# Redesigning a minibinder against sarcosine oxidase subunit gamma

The target is sarcosine oxidase subunit gamma from Alphaproteobacteria, possibly a single domain of it: MATSKKSLNKQIIRRSFDISVERAARLASFSIAPPFEFNSEIADRAEKLAHDDLIVFAISARRLFDATGLTALSRSSRVIELRPQMNQWHLALEHRKEIPLRDILNMVVHSDLLEIATHELHVLTLAGLHVPSDVSIRQIAEGDFRRTPPILLLRSDKMAFRFIRLSQMIDCFGNCLDEIVGRCSDMGIELEVSSDNEWPVV

The starting binder has 84 residues: MSKDEKEDYEYYRDQLEIFQKMFKELEEKEPNNKELYLKLYGPVNYVVEDMAFSVPELAKNFPEAKKIFEELQELKKKIEKRLQ

Predicted complex (target, then binder):
């Protein structure tokens, strides 16, 4: 009984770790080099894949923190929330406050709106999505707008939009990995950590 | 009083002032430029929606928050009228 339950728990942890790290790696690659230079069909598919990877990542990462008893770590690990700041027709995303990684993961899983934005004006257009203004914005957004590092736009039924830099969320999760691996070692769980002994010497 | 509430209050106050100046400039210089009203509308609408979640609690320590919210809502309506 207890041995069988421990074996299932170990399997859940291994799977959740593998999935979380795999999807985080794919999201990290997307966040550094979104494939905008390619044919639009390829680029659109890459955005859809990133969206799917984000959802799977959030589900598996939540399970990983919970199954390893590190839910508190996911709450104390923080990510900068951004918000729009307008000044003389110049719009930027600026630091608002820090929010728990756990809250971001929860919003991804439970959101009413989940988008990954890669253009400056697209970020602002998506911020207005629940208002009935519409067609002209898309045509304007496809003009001479500059790319931005990918921004997550998240909304739940209890809060307006939250803006999170994708790379910072992934980095925040990455900073949790040493403690997760250490906890798994304490639990007698051997993880398949590729390149553990083969990281490049710099 | 939380530090986050003070920072939020100052953000709403300052953005309202900026939005009002921008809207006045549009009315004076480009009153029929729907593209510019639309570019202003997104940020204004974001601030209205964000503030709606916080104004009841915020007004306990920052009474002027109610007036700021009302002015943001009025500005949003004025912009919507220009977009019709």
């Amino acid at each position: 009984m207890a041995t069988s339950k421990k074996s299932l728990n170990k399997q859940i942890i291994r799977r959740s770790f593998d999935i979380s790290v795999e999807r985080a790696a794919r999201l990290a690659s997307f966040s550094i080099a979104p494939p905008f230079e390619f044919n639009s069909e390829i680029a659109d598919r890459a955005e859809k894949l990133a969206h799917d990877d984000l959802i799977v990542f959030a589900i598996s990462a939540r399970r990983l923190f919970d199954a390893t008893g590190l839910t508190a770590l996911s709450r104390s690990s923080r990510v900068i929330e951004l918000r729009p700041q307008m000044n003389q027709w110049h719009l930027a995303l600026e630091h608002r406050k820090e929010i728990p990684l756990r809250d971001i993961l929860n919003m991804v899983v439970h959101s009413d709106l989940l988008e990954i934005a890669t253009h400056e004006l697209h970020v602002l257009t998506l911020a207005g999505l629940h208002v009935p203004s519409d067609v002209s914005i898309r045509q304007i957004a496809e003009g001479d707008f500059r790319r931005t590092p990918p921004i997550l736009l998240l909304r739940s039924d209890k809060m307006a939009f939250r803006f999170i830099r994708l790379s910072q969320m992934i980095d925040c999760f990455g900073n949790c990995l040493d403690e997760i691996v250490g906890r798994c070692s304490d639990m007698g769980i051997e993880l398949e950590v590729s390149s553990d002994n083969e990281w490049p010497v710099v | 009083m939380s530090k986050d509430e003070k920072e939020d209050y100052e953000y709403y106050r300052d953005q309202l002032e900026i939005f009002q100046k921008m809207f006045k400039e549009l009315e004076e210089k480009e009153p029929n430029n729907k593209e510019l009203y639309l570019k202003l509308y997104g940020p204004v609408n974001y601030v209205v929606e964000d503030m709606a979640f916080s104004v009841p609690e915020l007004a306990k320590n920052f009474p002027e928050a109610k007036k700021i919210f009302e002015e943001l809502q009025e500005l949003k309506k004025k912009i919507e009228k220009r977009l019709q």

Two binder helices form the interface. Helix 1 follows the target's R83 to M86 strand toward loop residue W89. Helix 2 runs from W89 past L91 to the K158 to F163 segment. All structures and binding outcomes here are computed, with no experiment behind them.

Each round changes the template, the best design so far. Changes always refer to the binder.

## Round 1: Y11Q + L36Y + L40F + Y46F

Y11 rests on target R83 and hydrogen-bonds to the P84 backbone. L36 and L40 lean on target W89, and Y46 on R83, P84, F161 and F163.

After these changes, predicted affinity is far lower. No reliable pose emerges, so the cause is unclear, and the starting design remains the template.

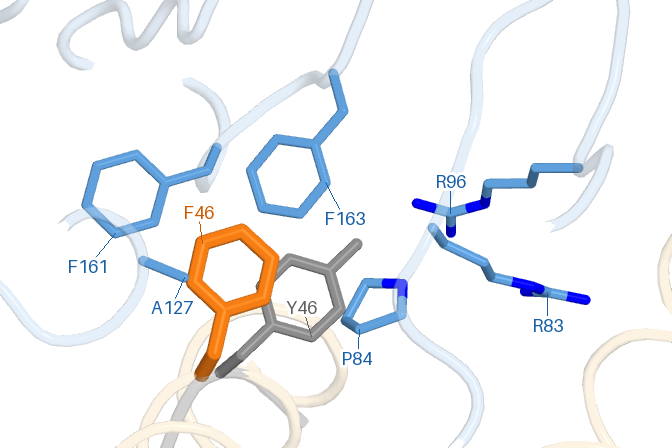
Y46F near target R83, P84, F161 and F163, overlaid on the template's pose, with the old side chain gray, the new one orange and target residues blue. Only one of the repeated predictions is pictured each time, with dashes for its possible hydrogen bonds; a bond that most other predictions lack is treated as absent in the text.

## Round 2: Y41K + D50Y

On helix 2, Y41 grazes target P132, while D50 forms a salt bridge with R96 and touches A160.

The variant shows much poorer predicted binding and is dropped. K41 reaches target G128 and L129, and Y50 hydrogen-bonds to E81. Losing an acid beside the target's arginines may outweigh these gains, though neither change is tested alone.

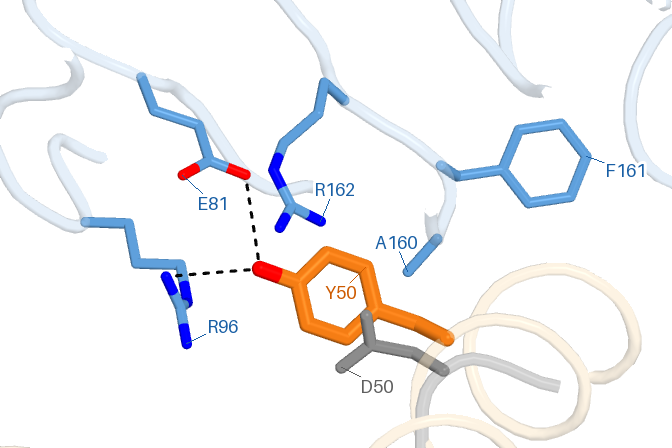
D50Y with target E81, R96, A160 and R162.

## Round 3: K39H + Y46W

K39 lies against target W89, and Y46 covers R83, P84, F161 and F163.

Judged against the template, this variant's modelled hold is firmer, and both changes are carried forward. The pose shifts. H39 nestles among target M86, W89, L91 and P132, hydrogen-bonding to the W89 and H130 backbones. W46 adds a hydrogen bond to the F161 backbone. Both rings can pair packing with a polar anchor, which plausibly explains their joint gain.

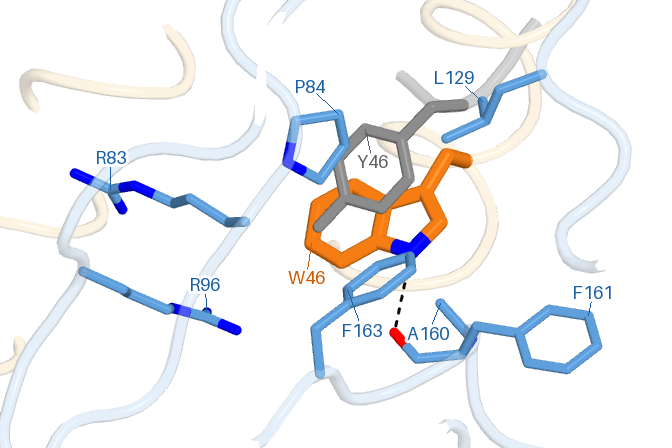
Y46W with target R83, P84, A160, F161 and F163.

## Round 4: L36Y + L40Y

L36 sits against target W89, while L40 now only brushes M86.

The model reports impaired binding, so the template stays. Y36 reaches target P132 and hydrogen-bonds to D134, and Y40 touches M86 and W89. However, binder E25 loses its hydrogen bond to W89, and D8 its salt bridge to R96. The bulkier rings may disturb how the helices sit.

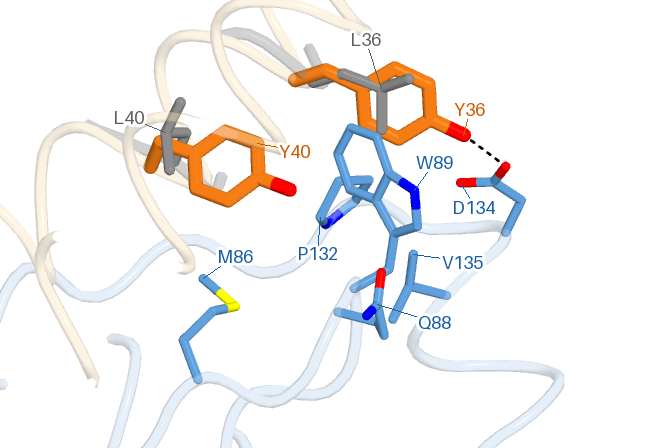
L36Y + L40Y with target M86, W89, P132 and D134.

## Round 5: E7S + W46F + E49D + F53Y

E7 skims target R83 and R96, and W46 packs around P84 while bonding to the F161 backbone. E49 touches target A160, and F53 meets K158 and M159.

This variant is annotated as affinity-lowering in the prediction and is set aside. S7 and D49 make only faint contact, while Y53 gains a bond to the target's K158 backbone. F46 loses R83 and the backbone bond, a likely contributor because phenylalanine's ring has no hydrogen-bond donor.

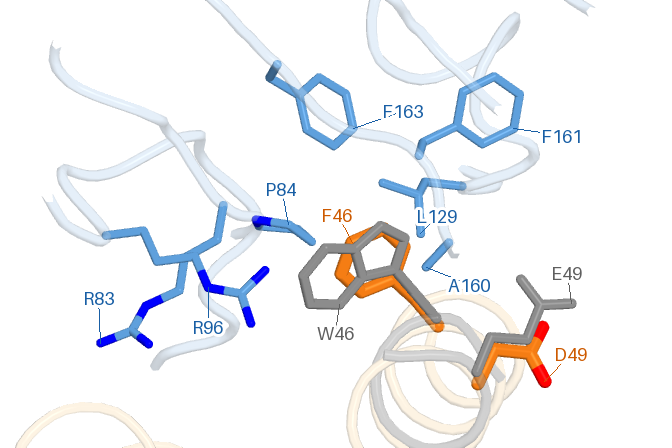
W46F + E49D with target R83, P84, A160, F161 and F163.

## Round 6: F19K

F19, on helix 1, presses against target M86.

After F19K, expected affinity is lower, and phenylalanine stays. K19 hardly reaches the methionine, and binder Q15 loses its bond to the M86 backbone. A flexible, charged chain is probably a poor replacement for a ring covering this nonpolar side chain.

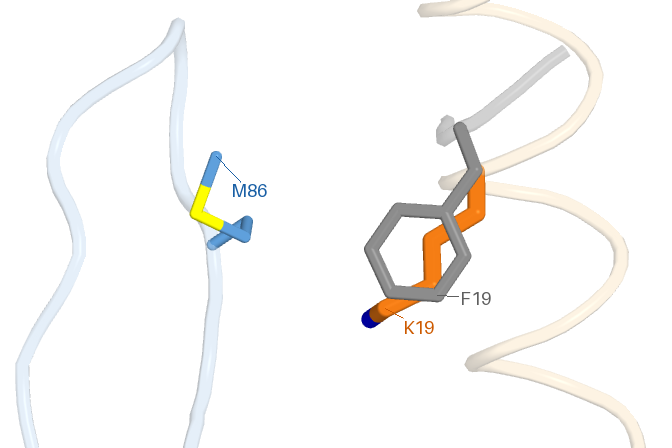
F19K beside target M86.

## Round 7: D4W

D4, near the start of helix 1, contacts target K97.

The D4W variant shows essentially unchanged predicted binding and is not adopted. W4 lies on target K97 and E98, while binder D8 loses its salt bridge to R96. Added surface at this polar edge seems to bring little net benefit.

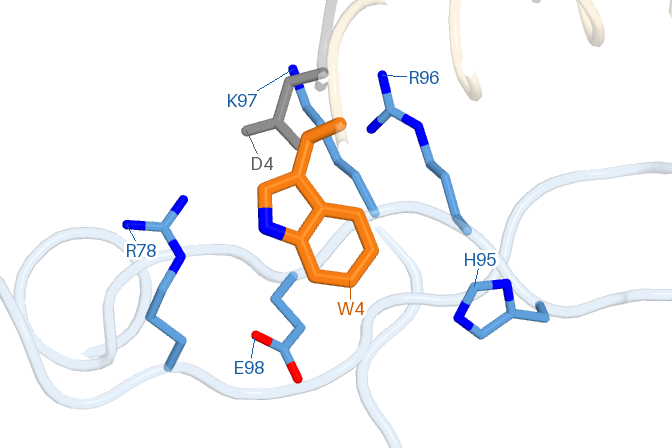
D4W with target R96, K97 and E98.

## Round 8: D8L + F53Q

D8 forms salt bridges with target R83, R96 and K97. F53 rests on target K158 and M159.

Against the template, the modelled hold is neither clearly firmer nor looser, so nothing is kept. The pose shifts, leaving L8 and Q53 with only glancing contacts to target R83 and K158. The contacts do not explain this tolerance, but it suggests that D8's salt bridges are dispensable in this setting.

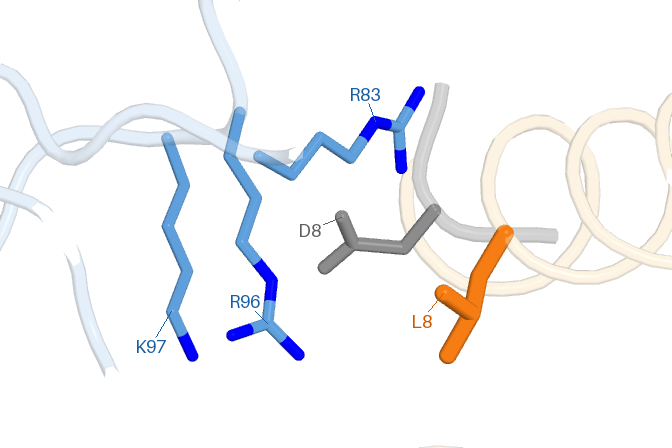
D8L with target R83, R96 and K97.

## Round 9: Y11V + E25Q + E35Q + E49Y

Y11 engages target R83 and the P84 backbone, and E25 hydrogen-bonds to W89. E35 touches target H130 and P132 and bonds to the S133 backbone, while E49 meets A160.

The model indicates impaired binding, and the template stands. Q25 keeps its bond and Y49 adds contact with target F161. But V11 cannot supply tyrosine's hydrogen bond, and Q35 has no stable partner. Those losses may be responsible.

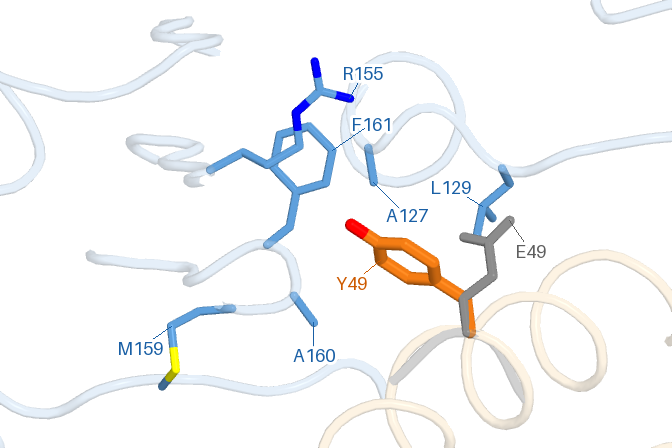
E49Y near target A160 and F161, with the old binder overlaid on the new pose.

## Round 10: E35A + L38M + P43Q + E49Q

E35 and L38 both contact target H130, with E35 also reaching P132 and S133. P43 fits against target M86, L91 and L129, and E49 against A160.

The prediction classes this variant as affinity-lowering, and it is discarded. Q43 and Q49 keep the same neighbours, but A35 and M38 scarcely touch the target. Binder H39 also loses L91 and its bond to the W89 backbone, suggesting a weaker fit around that anchor.

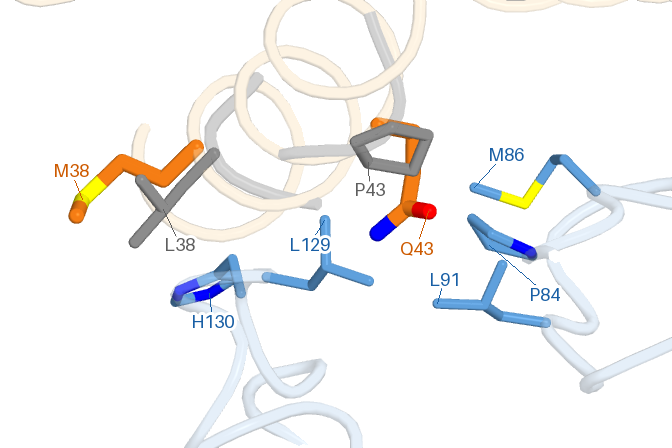
P43Q + L38M with target M86, L91, L129 and H130.

## Round 11: Y11W + G42R + P43L + W46I

Y11 and W46 both contact target R83 and P84, and each bonds to the target backbone. G42 lightly touches target G128 and L129, and P43 meets M86, L91 and L129.

After these changes, computed affinity is far lower, and none is kept. There is no dependable pose to inspect. Crowding at positions 42 and 43, or loss of the ring at 46, could contribute.

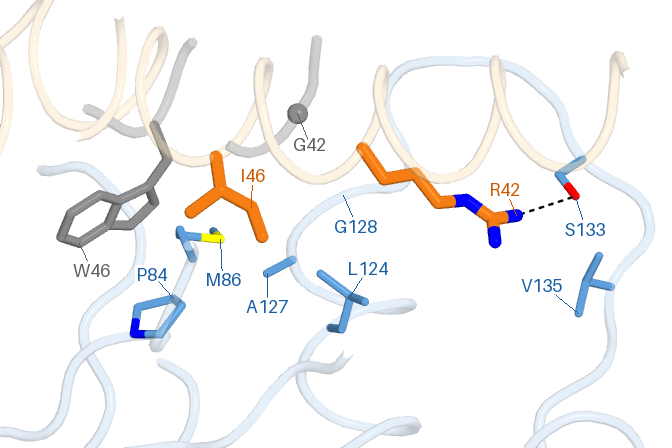
W46I + G42R with target P84, M86, A127 and G128.

## Round 12: F53Y

F53 lies on target K158 and M159, at one end of the interface.

The F53Y variant shows about the same predicted binding, leaving the template in place. Y53 packs only on target M159. Its hydroxyl finds no partner here, and the near tie suggests this change did not by itself cause the decline in round 5.

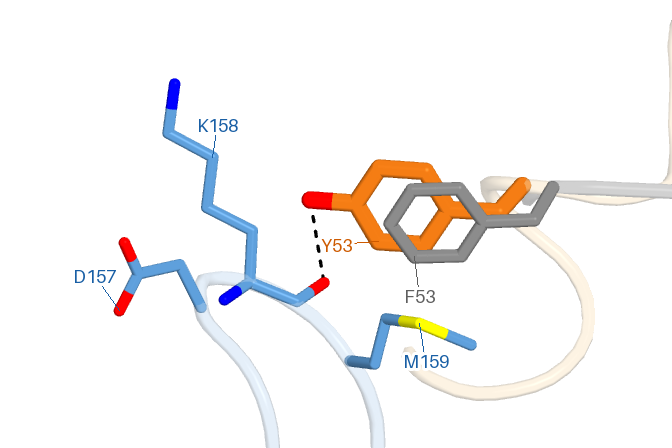
F53Y with target D157, K158 and M159.

## Round 13: D4W + I18N + L38K + F53Y

D4 touches target K97, I18 rests on M86, L38 on H130, and F53 on K158 and M159.

Compared with the template, the modelled hold is firmer, and all four changes are carried forward. N18 hydrogen-bonds to the target's M86 backbone and contacts N87. K38 stays on target H130, W4 meets E98, and Y53 meets M159. Binder E35 gains a bond to H130, and D50 switches its salt bridge from R96 to R83.

D4W and F53Y were each neutral alone, which points toward I18N, L38K or the combination. Asparagine's amide suits an exposed backbone, but its contribution is not isolated.

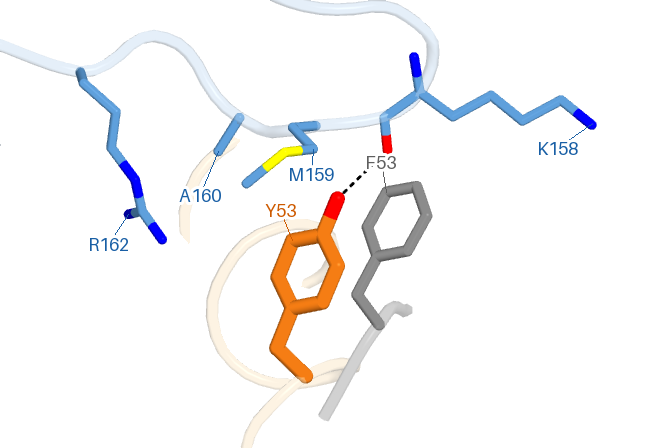
F53Y with target K158, M159, A160 and R162.

## Round 14: E25Y

E25, on helix 1, hydrogen-bonds to target W89.

The model predicts improved binding, and E25Y joins the template. Y25 packs against the tryptophan, and binder N18 gains a bond to the Q88 backbone, although M22 loses contact with M86. An aromatic ring probably suits the broad indole better than an exposed polar bond that competes with water.

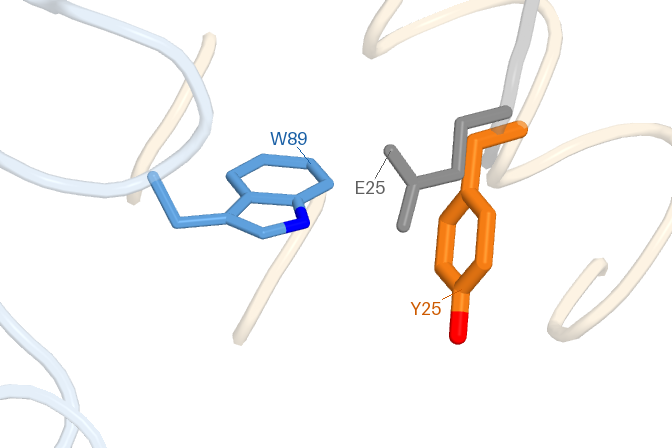
E25Y beside target W89.

## Round 15: D8Y + Y53P

D8 forms salt bridges with target R83 and K97, and Y53 rests on M159.

This variant is predicted to be strongly affinity-lowering and is rejected. It yields no trustworthy pose. Round 8 tolerated replacements at both positions, so lost contacts alone seem insufficient. Proline may distort helix 2, or tyrosine may crowd position 8.

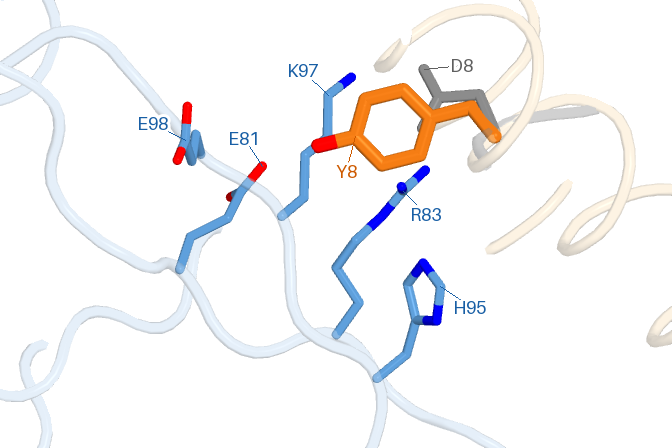
D8Y near target R83, H95 and K97, overlaid on the template's pose.

## What the predictions favor

The best design comes from round 14 and carries D4W + I18N + E25Y + L38K + K39H + Y46W + F53Y. Its interface is confidently modelled, and its predicted binding is far better than the starting binder's.

Final sequence: MSKWEKEDYEYYRDQLENFQKMFKYLEEKEPNNKELYKHLYGPVNWVVEDMAYSVPELAKNFPEAKKIFEELQELKKKIEKRLQ

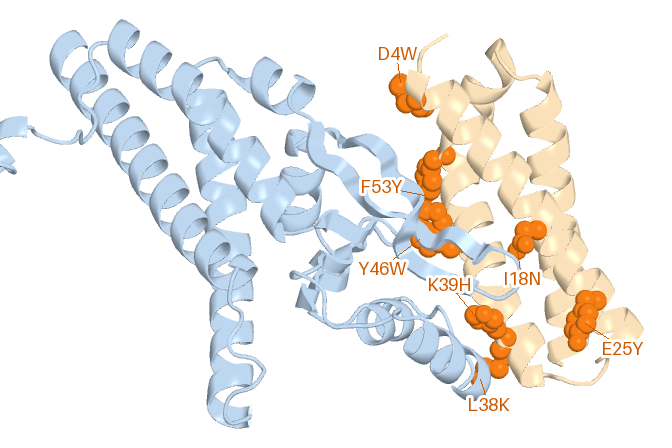
The final complex, with the target pale blue, the binder pale orange and side chains that differ from the start as orange spheres.

The predictions favor nonpolar cover for target M86 and W89, supplied by binder F19, M22, Y25, L26 and L36. Single changes support the rings at positions 19 and 25.

They also favor side chains that hydrogen-bond to the target's backbone. On helix 1, Y11, Q15 and N18 follow the target from P84 to Q88. On helix 2, H39 anchors between the target's W89 and H130 loops, while W46 covers P84 and F163 and bonds to F161. An acid at binder position 50 complements target R83 and R162. Positions 4, 8 and 53 tolerate some variation.

Avoid lysine at binder position 19. On weaker evidence, from grouped changes, be wary of bulky rings at 36 and 40, larger residues at 42 and 43, proline at 53, and replacing Y11, E35, W46 or D50.